# Nanobody substitutions against molybdopterin synthase

A strand tryptophan stands out in this site on the molybdopterin synthase catalytic subunit from Actinomycetota. The binder modelled against it is a 114-residue nanobody. Every structure and outcome here is predicted, and none comes from measurement.

Target: MTEVLRATVSDQPLSVEEHAKLVENAAAGAVVTFSGVVRDHDHGRSVRELEYVGHPSAGDVVAEVVSDVLAKFTGVRAVAVSHRVGELAIGDVALAVAVSAEHRAEAFAMCSELVDEVKRRLPVWKRQVFADGTDEWVNCP

Starting nanobody: QVQLVESGGGLVQAGGSLRLSCAASGSDISDLSAGWYRQAPGKQRELVAAIAYGDYTFYADSVKGRFTLSRDNAKNTVYLQMNSLKPEDTAVYYCNVDDDDNYWGQGTQVTVSS

The predicted pose of the binder on its target:
């Protein structure tokens, strides 16, 4: 039986290490993590700061995405997913995912699909402010 | 690969209405995030309204209750119905669709006179 230890949106700093600890499981031989981190550049332009805005239902959407993806896999033991909203600095974690599974193939496949589906389905929008003072909004979790 | 064409802008009196259209070609946008942004002279571009997968919508506080975003998947088009327009709504309005690359239209001017 797969445990969902976390599936949420948070305005507090995220730790991928915390997510990895949450999914520790005696039956799991593999743990895979993903960290979506604010880079200092985008398309060759220097990024100074970033803000995420989320729909009030974004937490419910994360939970729904996790449930839908889990239905496609066997051998997955535990999952934790969080997306950050609010103001982020360079190097902050915007998306933290951890998956534990019996074997590495399931752990990698589940993690990859979760990241893709979160990015596709999560109702969040981001604003990037560049070093030259211009900005850009995208809908890209 | 995705091309976006905005239309429907123009000059309108305060209190009037306009309907903006964003027609997409080159790819199906029905499950993608799409949104409207605007930029007035001397100001930063701001998010006005957006729609995500599952039809979750976001509206800026300044337009809530006046603007309505919708999409017509059969036409591969996103709309912005703008009612009760005010002079401060004057801006170039841009459509954005996000998949792997962030696509923008060329913009359509909306001018609201008193």

Numbering is sequential along each chain and follows no antibody scheme. At the start, the nanobody's framework L47 and CDR2 residues A50, A52 and F58 gather around that tryptophan, target W125. Each mutant is made from, and compared with, the parent, meaning the best design so far.

## Y56S

The Y56S mutant is predicted to bind far less strongly. The CDR2 tyrosine lies against target H55, S57, V61 and P123, whereas serine yields no reliable complex. Serine is probably too small and polar to cover this patch.

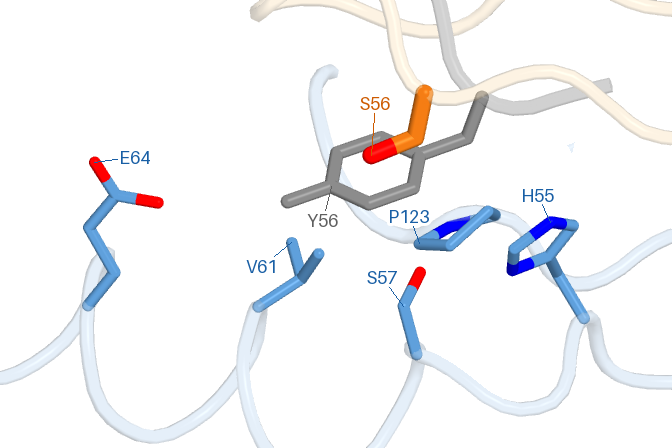
Y56S, with the old side chain in gray, the new one in orange, and target H55, S57, V61 and P123 in blue. The close-ups each come from a single predicted structure, whose polar contacts are dashed; the description keeps to bonds found in a majority of the models.

## I51R, Y56H, F58L

With I51R, Y56H and F58L, modelled binding is far worse. In the parent, I51 only grazes target W125, Y56 covers the target H55 patch, and F58 rests on target V53 and W125. The mutant has no dependable pose, and the three effects cannot be separated.

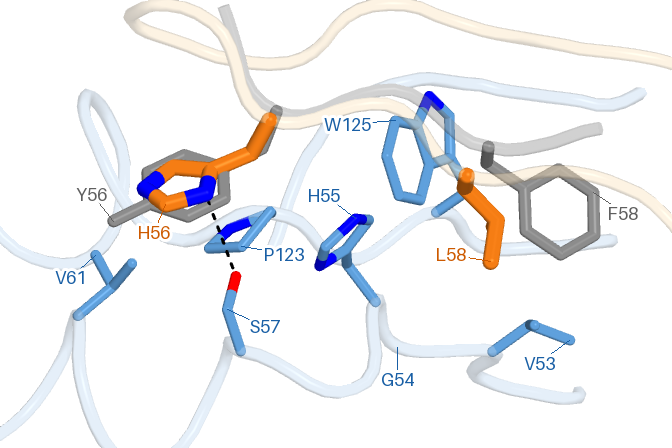
Y56H and F58L beside target V53, H55, P123 and W125.

## Y53K, Y56F

Y53K with Y56F is predicted to reduce affinity sharply. Nanobody Y53 leans on target R120 and R121, where lysine could be repelled, while Y56F removes a hydroxyl. No convincing complex emerges to show which matters.

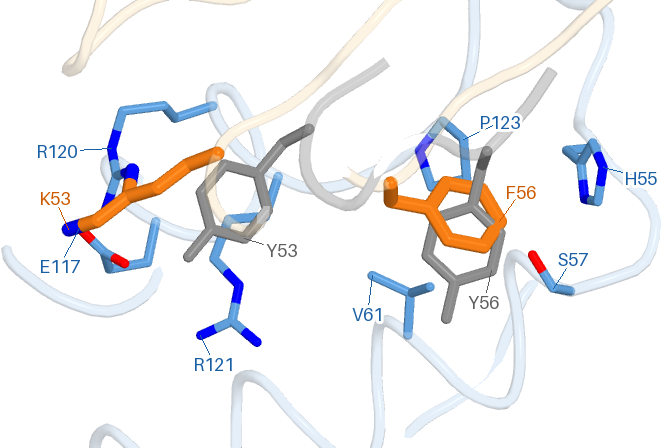
Y53K and Y56F with target H55, R120, R121 and P123.

## A50E, D98Y

With A50E and D98Y in place, the nanobody is expected to bind worse, and its placement becomes uncertain. The parent's A50 touches target W125, and its CDR3 D98 hydrogen-bonds to the target N139 backbone. A charge against the tryptophan could be costly, as could losing that bond.

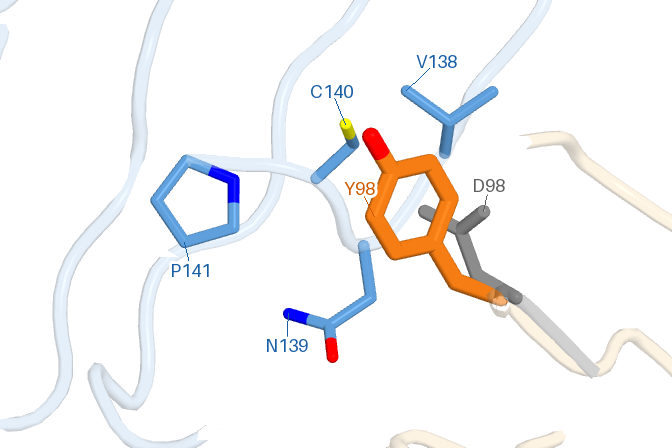
D98Y laid onto the parent's pose, near target V138, N139 and C140.

## D31E, S33N, Y56H

The D31E, S33N, Y56H mutant binds far less strongly in the prediction. In the parent's CDR1, D31 brushes target R120 and S33 hydrogen-bonds to target N139. This is another Y56H mutant without a reliable pose, although histidine is not tested alone.

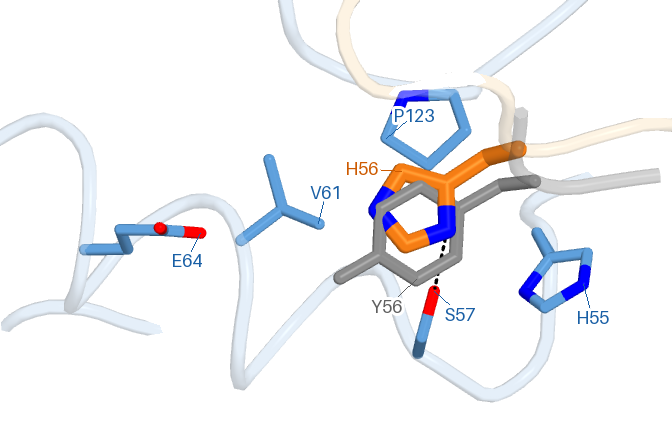
Y56H among target H55, S57, V61 and P123.

## S33K, D100G

S33K with D100G improves predicted binding, and this mutant becomes the parent. The pose shifts, and position 33 trades its hydrogen bond to target N139 for bonds to the backbone of target K119, L122 and V124, while still touching N139. Lysine's long reach and ammonium group suit a cluster of backbone carbonyls. Nanobody position 100 has no stable contact before or after, so lysine is the likelier contributor, though the pair is not separated.

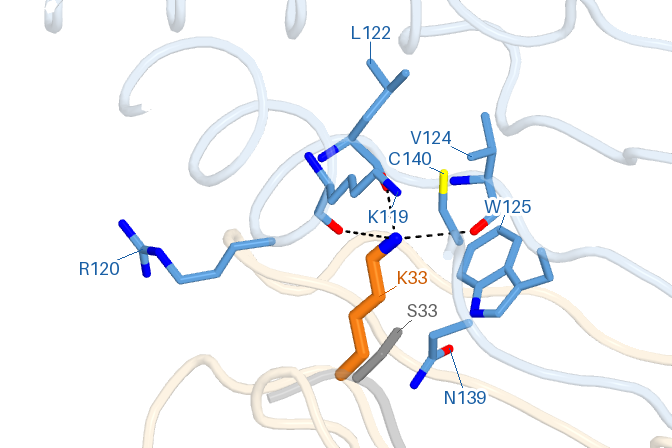
S33K with target K119, L122, V124 and N139.

## I51F

I51F is predicted to reduce affinity. Both side chains merely skim target W125, and the nanobody R45 backbone gains a hydrogen bond to target W137. The contacts do not explain the decline.

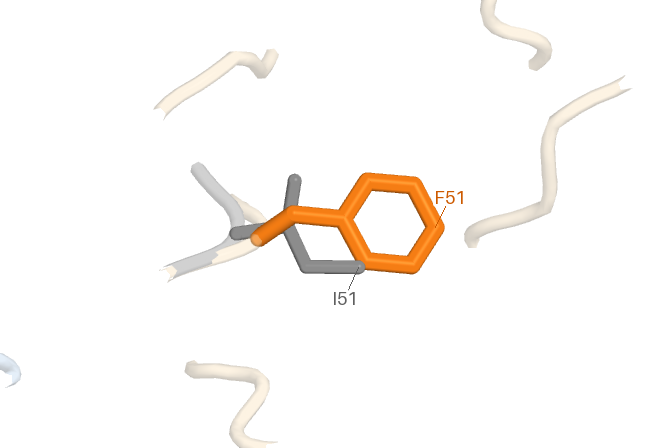
I51F, with no target residue near enough to draw.

## Y56R

With Y56R in place, expected binding is worse. Arginine keeps contact with target H55, V61 and P123 and hydrogen-bonds to target S57. That bond may not repay the cost of putting a flexible, charged side chain on a partly nonpolar patch.

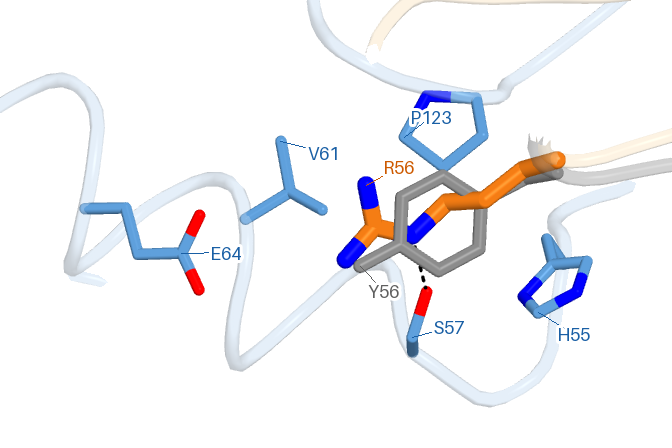
Y56R beside target H55, S57, V61 and P123.

## A52L, Y53F, D98L

The A52L, Y53F, D98L mutant is computed to bind far less strongly and cannot be placed with confidence. The parent's A52 sits against target P123 and W125, where leucine may be too bulky. However, the mutant also alters Y53, beside the target arginines, and D98, which now only grazes target N139 and C140.

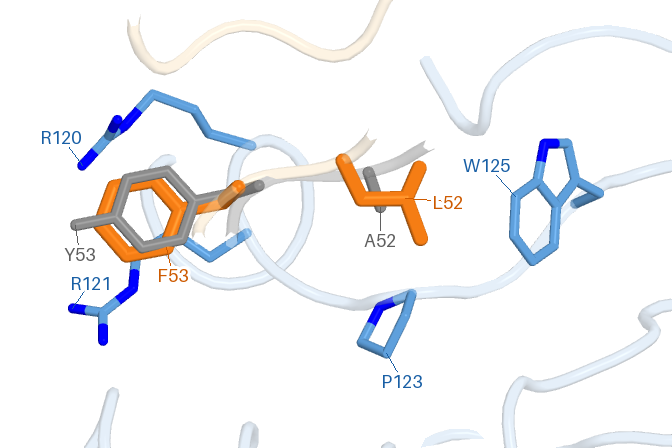
A52L and Y53F with target R120, R121, P123 and W125.

## A52W, Y56L, D98N

Together, A52W, Y56L and D98N make modelled binding far worse. W52 still meets target P123 and W125, L56 keeps only target H55 and P123, and N98 bonds to the target N139 backbone. The pose shifts, however: K33 loses its bond to target V124, A50 leaves target W125, and F58 leaves target V53. The large ring at 52 may be displacing its neighbors.

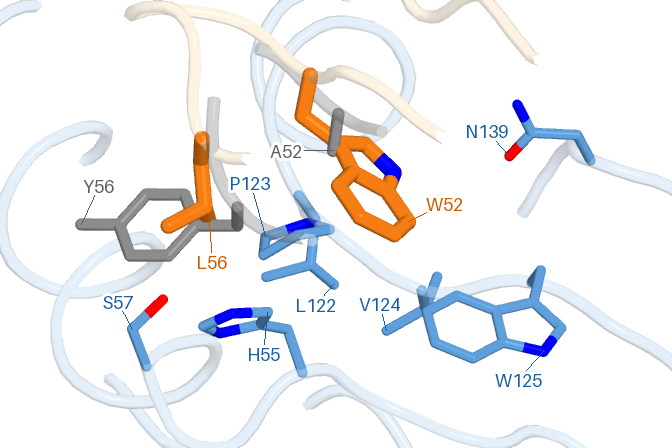
A52W and Y56L near target H55, P123, V124 and W125.

## Y56L

Y56L alone is predicted to enhance affinity and is carried forward. Leucine retains target H55 and P123 but gives up target S57 and V61. In the shifted pose, framework Q39 reaches target A131, while R45 lies against target V129 and forms a backbone-to-backbone hydrogen bond with it. A compact hydrophobic residue may cover enough of the patch while letting the framework settle closer. The previous mutant's loss therefore probably involves A52W or D98N.

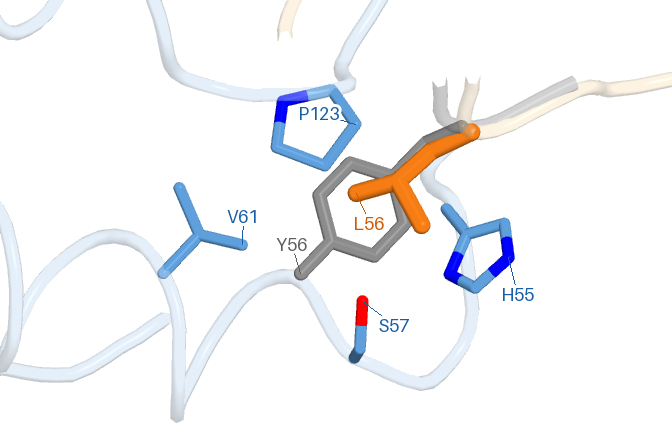
Y56L with target H55, S57, V61 and P123.

## F58M

With F58M in place, the nanobody is expected to bind far worse. Methionine keeps target V53 and W125 and adds target H55, but the pose moves. Hydrogen bonds from K33 to target K119 and from Y37 to target K126 disappear, along with Q39's contact with target A131. New contacts elsewhere, with target H55, W137 and N139, apparently do not compensate.

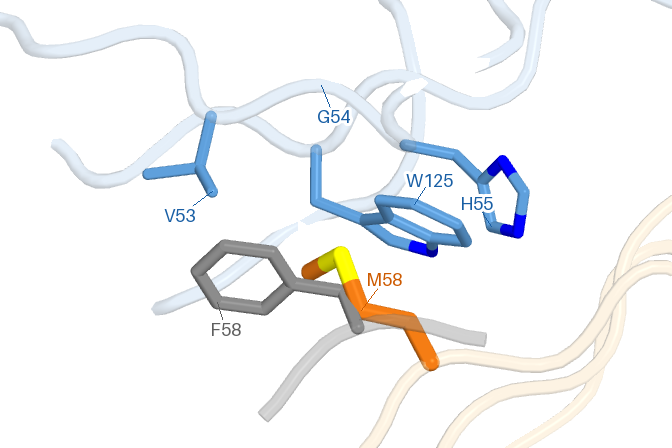
F58M beside target V53, G54, H55 and W125.

## K33Y, A52G, L56N

The K33Y, A52G, L56N mutant is predicted to bind far less strongly and has no trustworthy pose. It removes the ammonium group that bonds to the target backbone, the methyl against target P123 and W125, and the nonpolar cover on target H55 and P123. Any of these could matter.

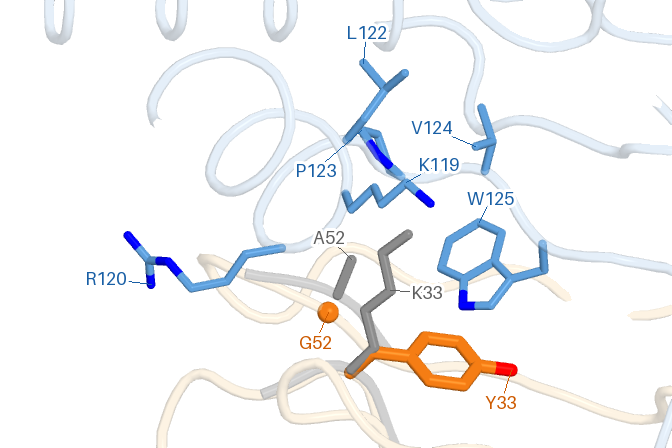
K33Y and A52G laid onto the parent's pose, with target K119, L122, P123, V124 and W125.

## D99E

D99E leaves modelled binding about the same, and the parent is retained. Neither acid at this CDR3 position makes a lasting contact with the target, which fits the neutral result.

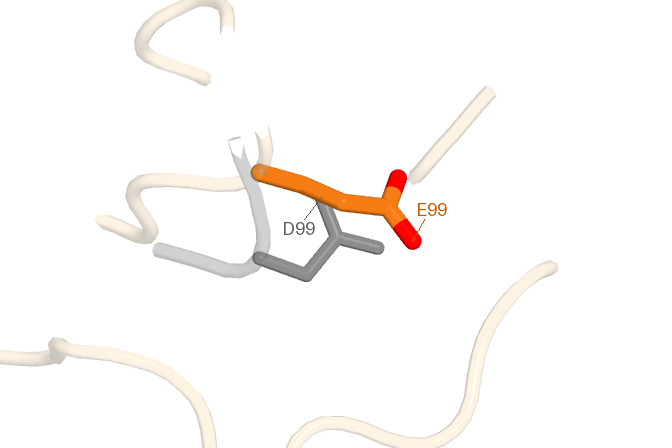
D99E, with no target residue within drawing range.

## A52V, Y53H, L56Y

A52V, Y53H and L56Y together are predicted to reduce affinity greatly, leaving no credible complex. Tyrosine at 56 undoes an earlier gain but is compatible with a defined pose in previous parents. Branched valine against target P123 and W125, or histidine beside target R120 and R121, probably adds to the loss.

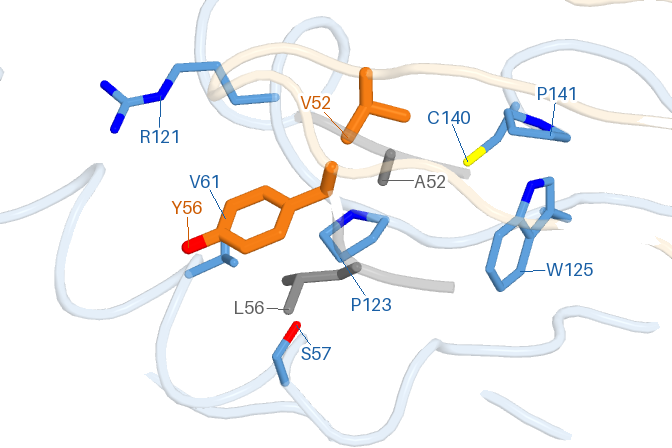
A52V and L56Y near target S57, V61, P123 and W125.

## Y53E, G54K, F58M

With Y53E, G54K and F58M in place, expected binding is better, and all three enter the parent. Where tyrosine lay against two arginines, E53 forms a salt bridge with target R121, although it also approaches the like-charged target E64. Nanobody position 54, previously without a stable contact, now bridges to E64 through lysine, possibly easing that repulsion.

M58 touches target V53, G54, H55 and W125. Elsewhere, K33 gains contact with target W125 and Q44 bonds to target R48, while Y37 loses its bond to target K126. Since F58M alone is strongly unfavorable, the charged pair plausibly offsets it or changes how methionine fits.

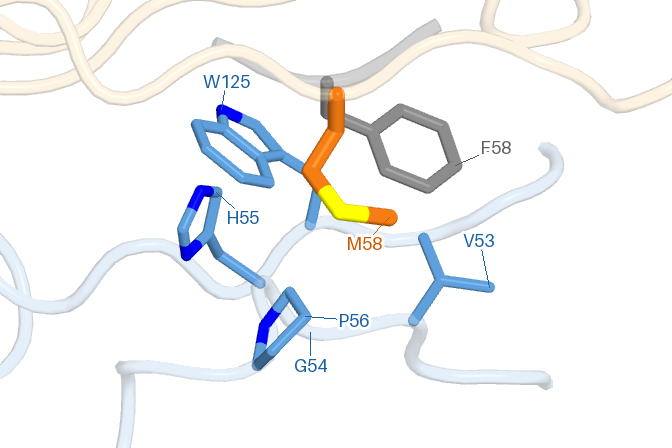
F58M with target V53, G54, H55, P56 and W125.

## A52M

The A52M mutant is computed to bind far less strongly. Alanine fits against target P123 and W125, whereas methionine gives no reliable pose. This single substitution suggests a tight space, consistent with the losses in mutants carrying leucine, tryptophan or valine here.

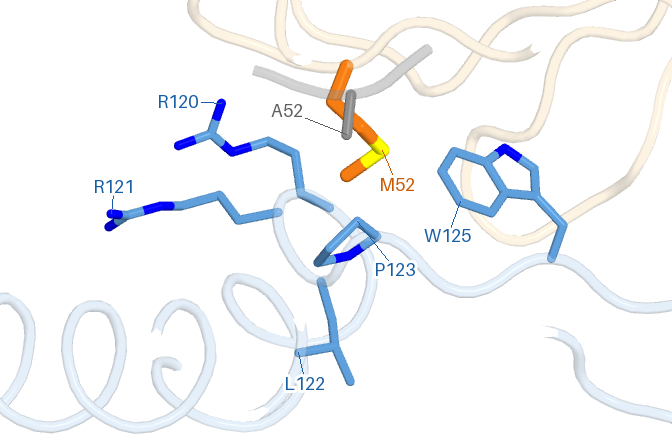
A52M beside target R121, L122, P123 and W125.

## S33K, Y53E, G54K, Y56L, F58M and D100G combined

The best design carries these six substitutions. It is predicted to bind far better than the starting nanobody, and its interface is modelled with confidence.

Final nanobody: QVQLVESGGGLVQAGGSLRLSCAASGSDISDLKAGWYRQAPGKQRELVAAIAEKDLTMYADSVKGRFTLSRDNAKNTVYLQMNSLKPEDTAVYYCNVDDGDNYWGQGTQVTVSS

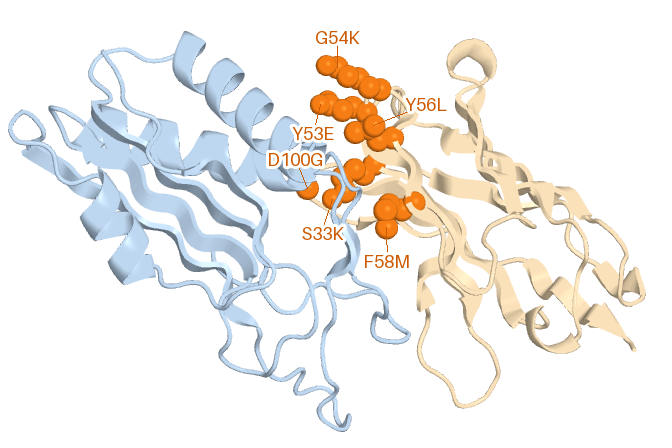
The final complex, with the target in pale blue, the nanobody in pale orange and the substituted side chains as orange spheres.

## What this target wants

The predictions favor a nonpolar surface around target W125 and P123, supplied by nanobody L47, A50, A52, L56 and M58. Position 52 does best as alanine and position 56 as leucine, while methionine at 58 is favored only alongside E53 and K54.

Around that core, the preferred design has lysine at 33 to reach the backbone of target K119, L122 and V124, an acid at 53 for target R121, and a base at 54 for target E64. Framework R45 and L47 pair backbone to backbone with target V129 and R127, although neither nanobody position is varied.

The predictions argue against bulk at 52, serine or arginine at 56, and phenylalanine at 51. They also caution against adding a local contact at the expense of the hydrogen bonds between K33 and the target backbone.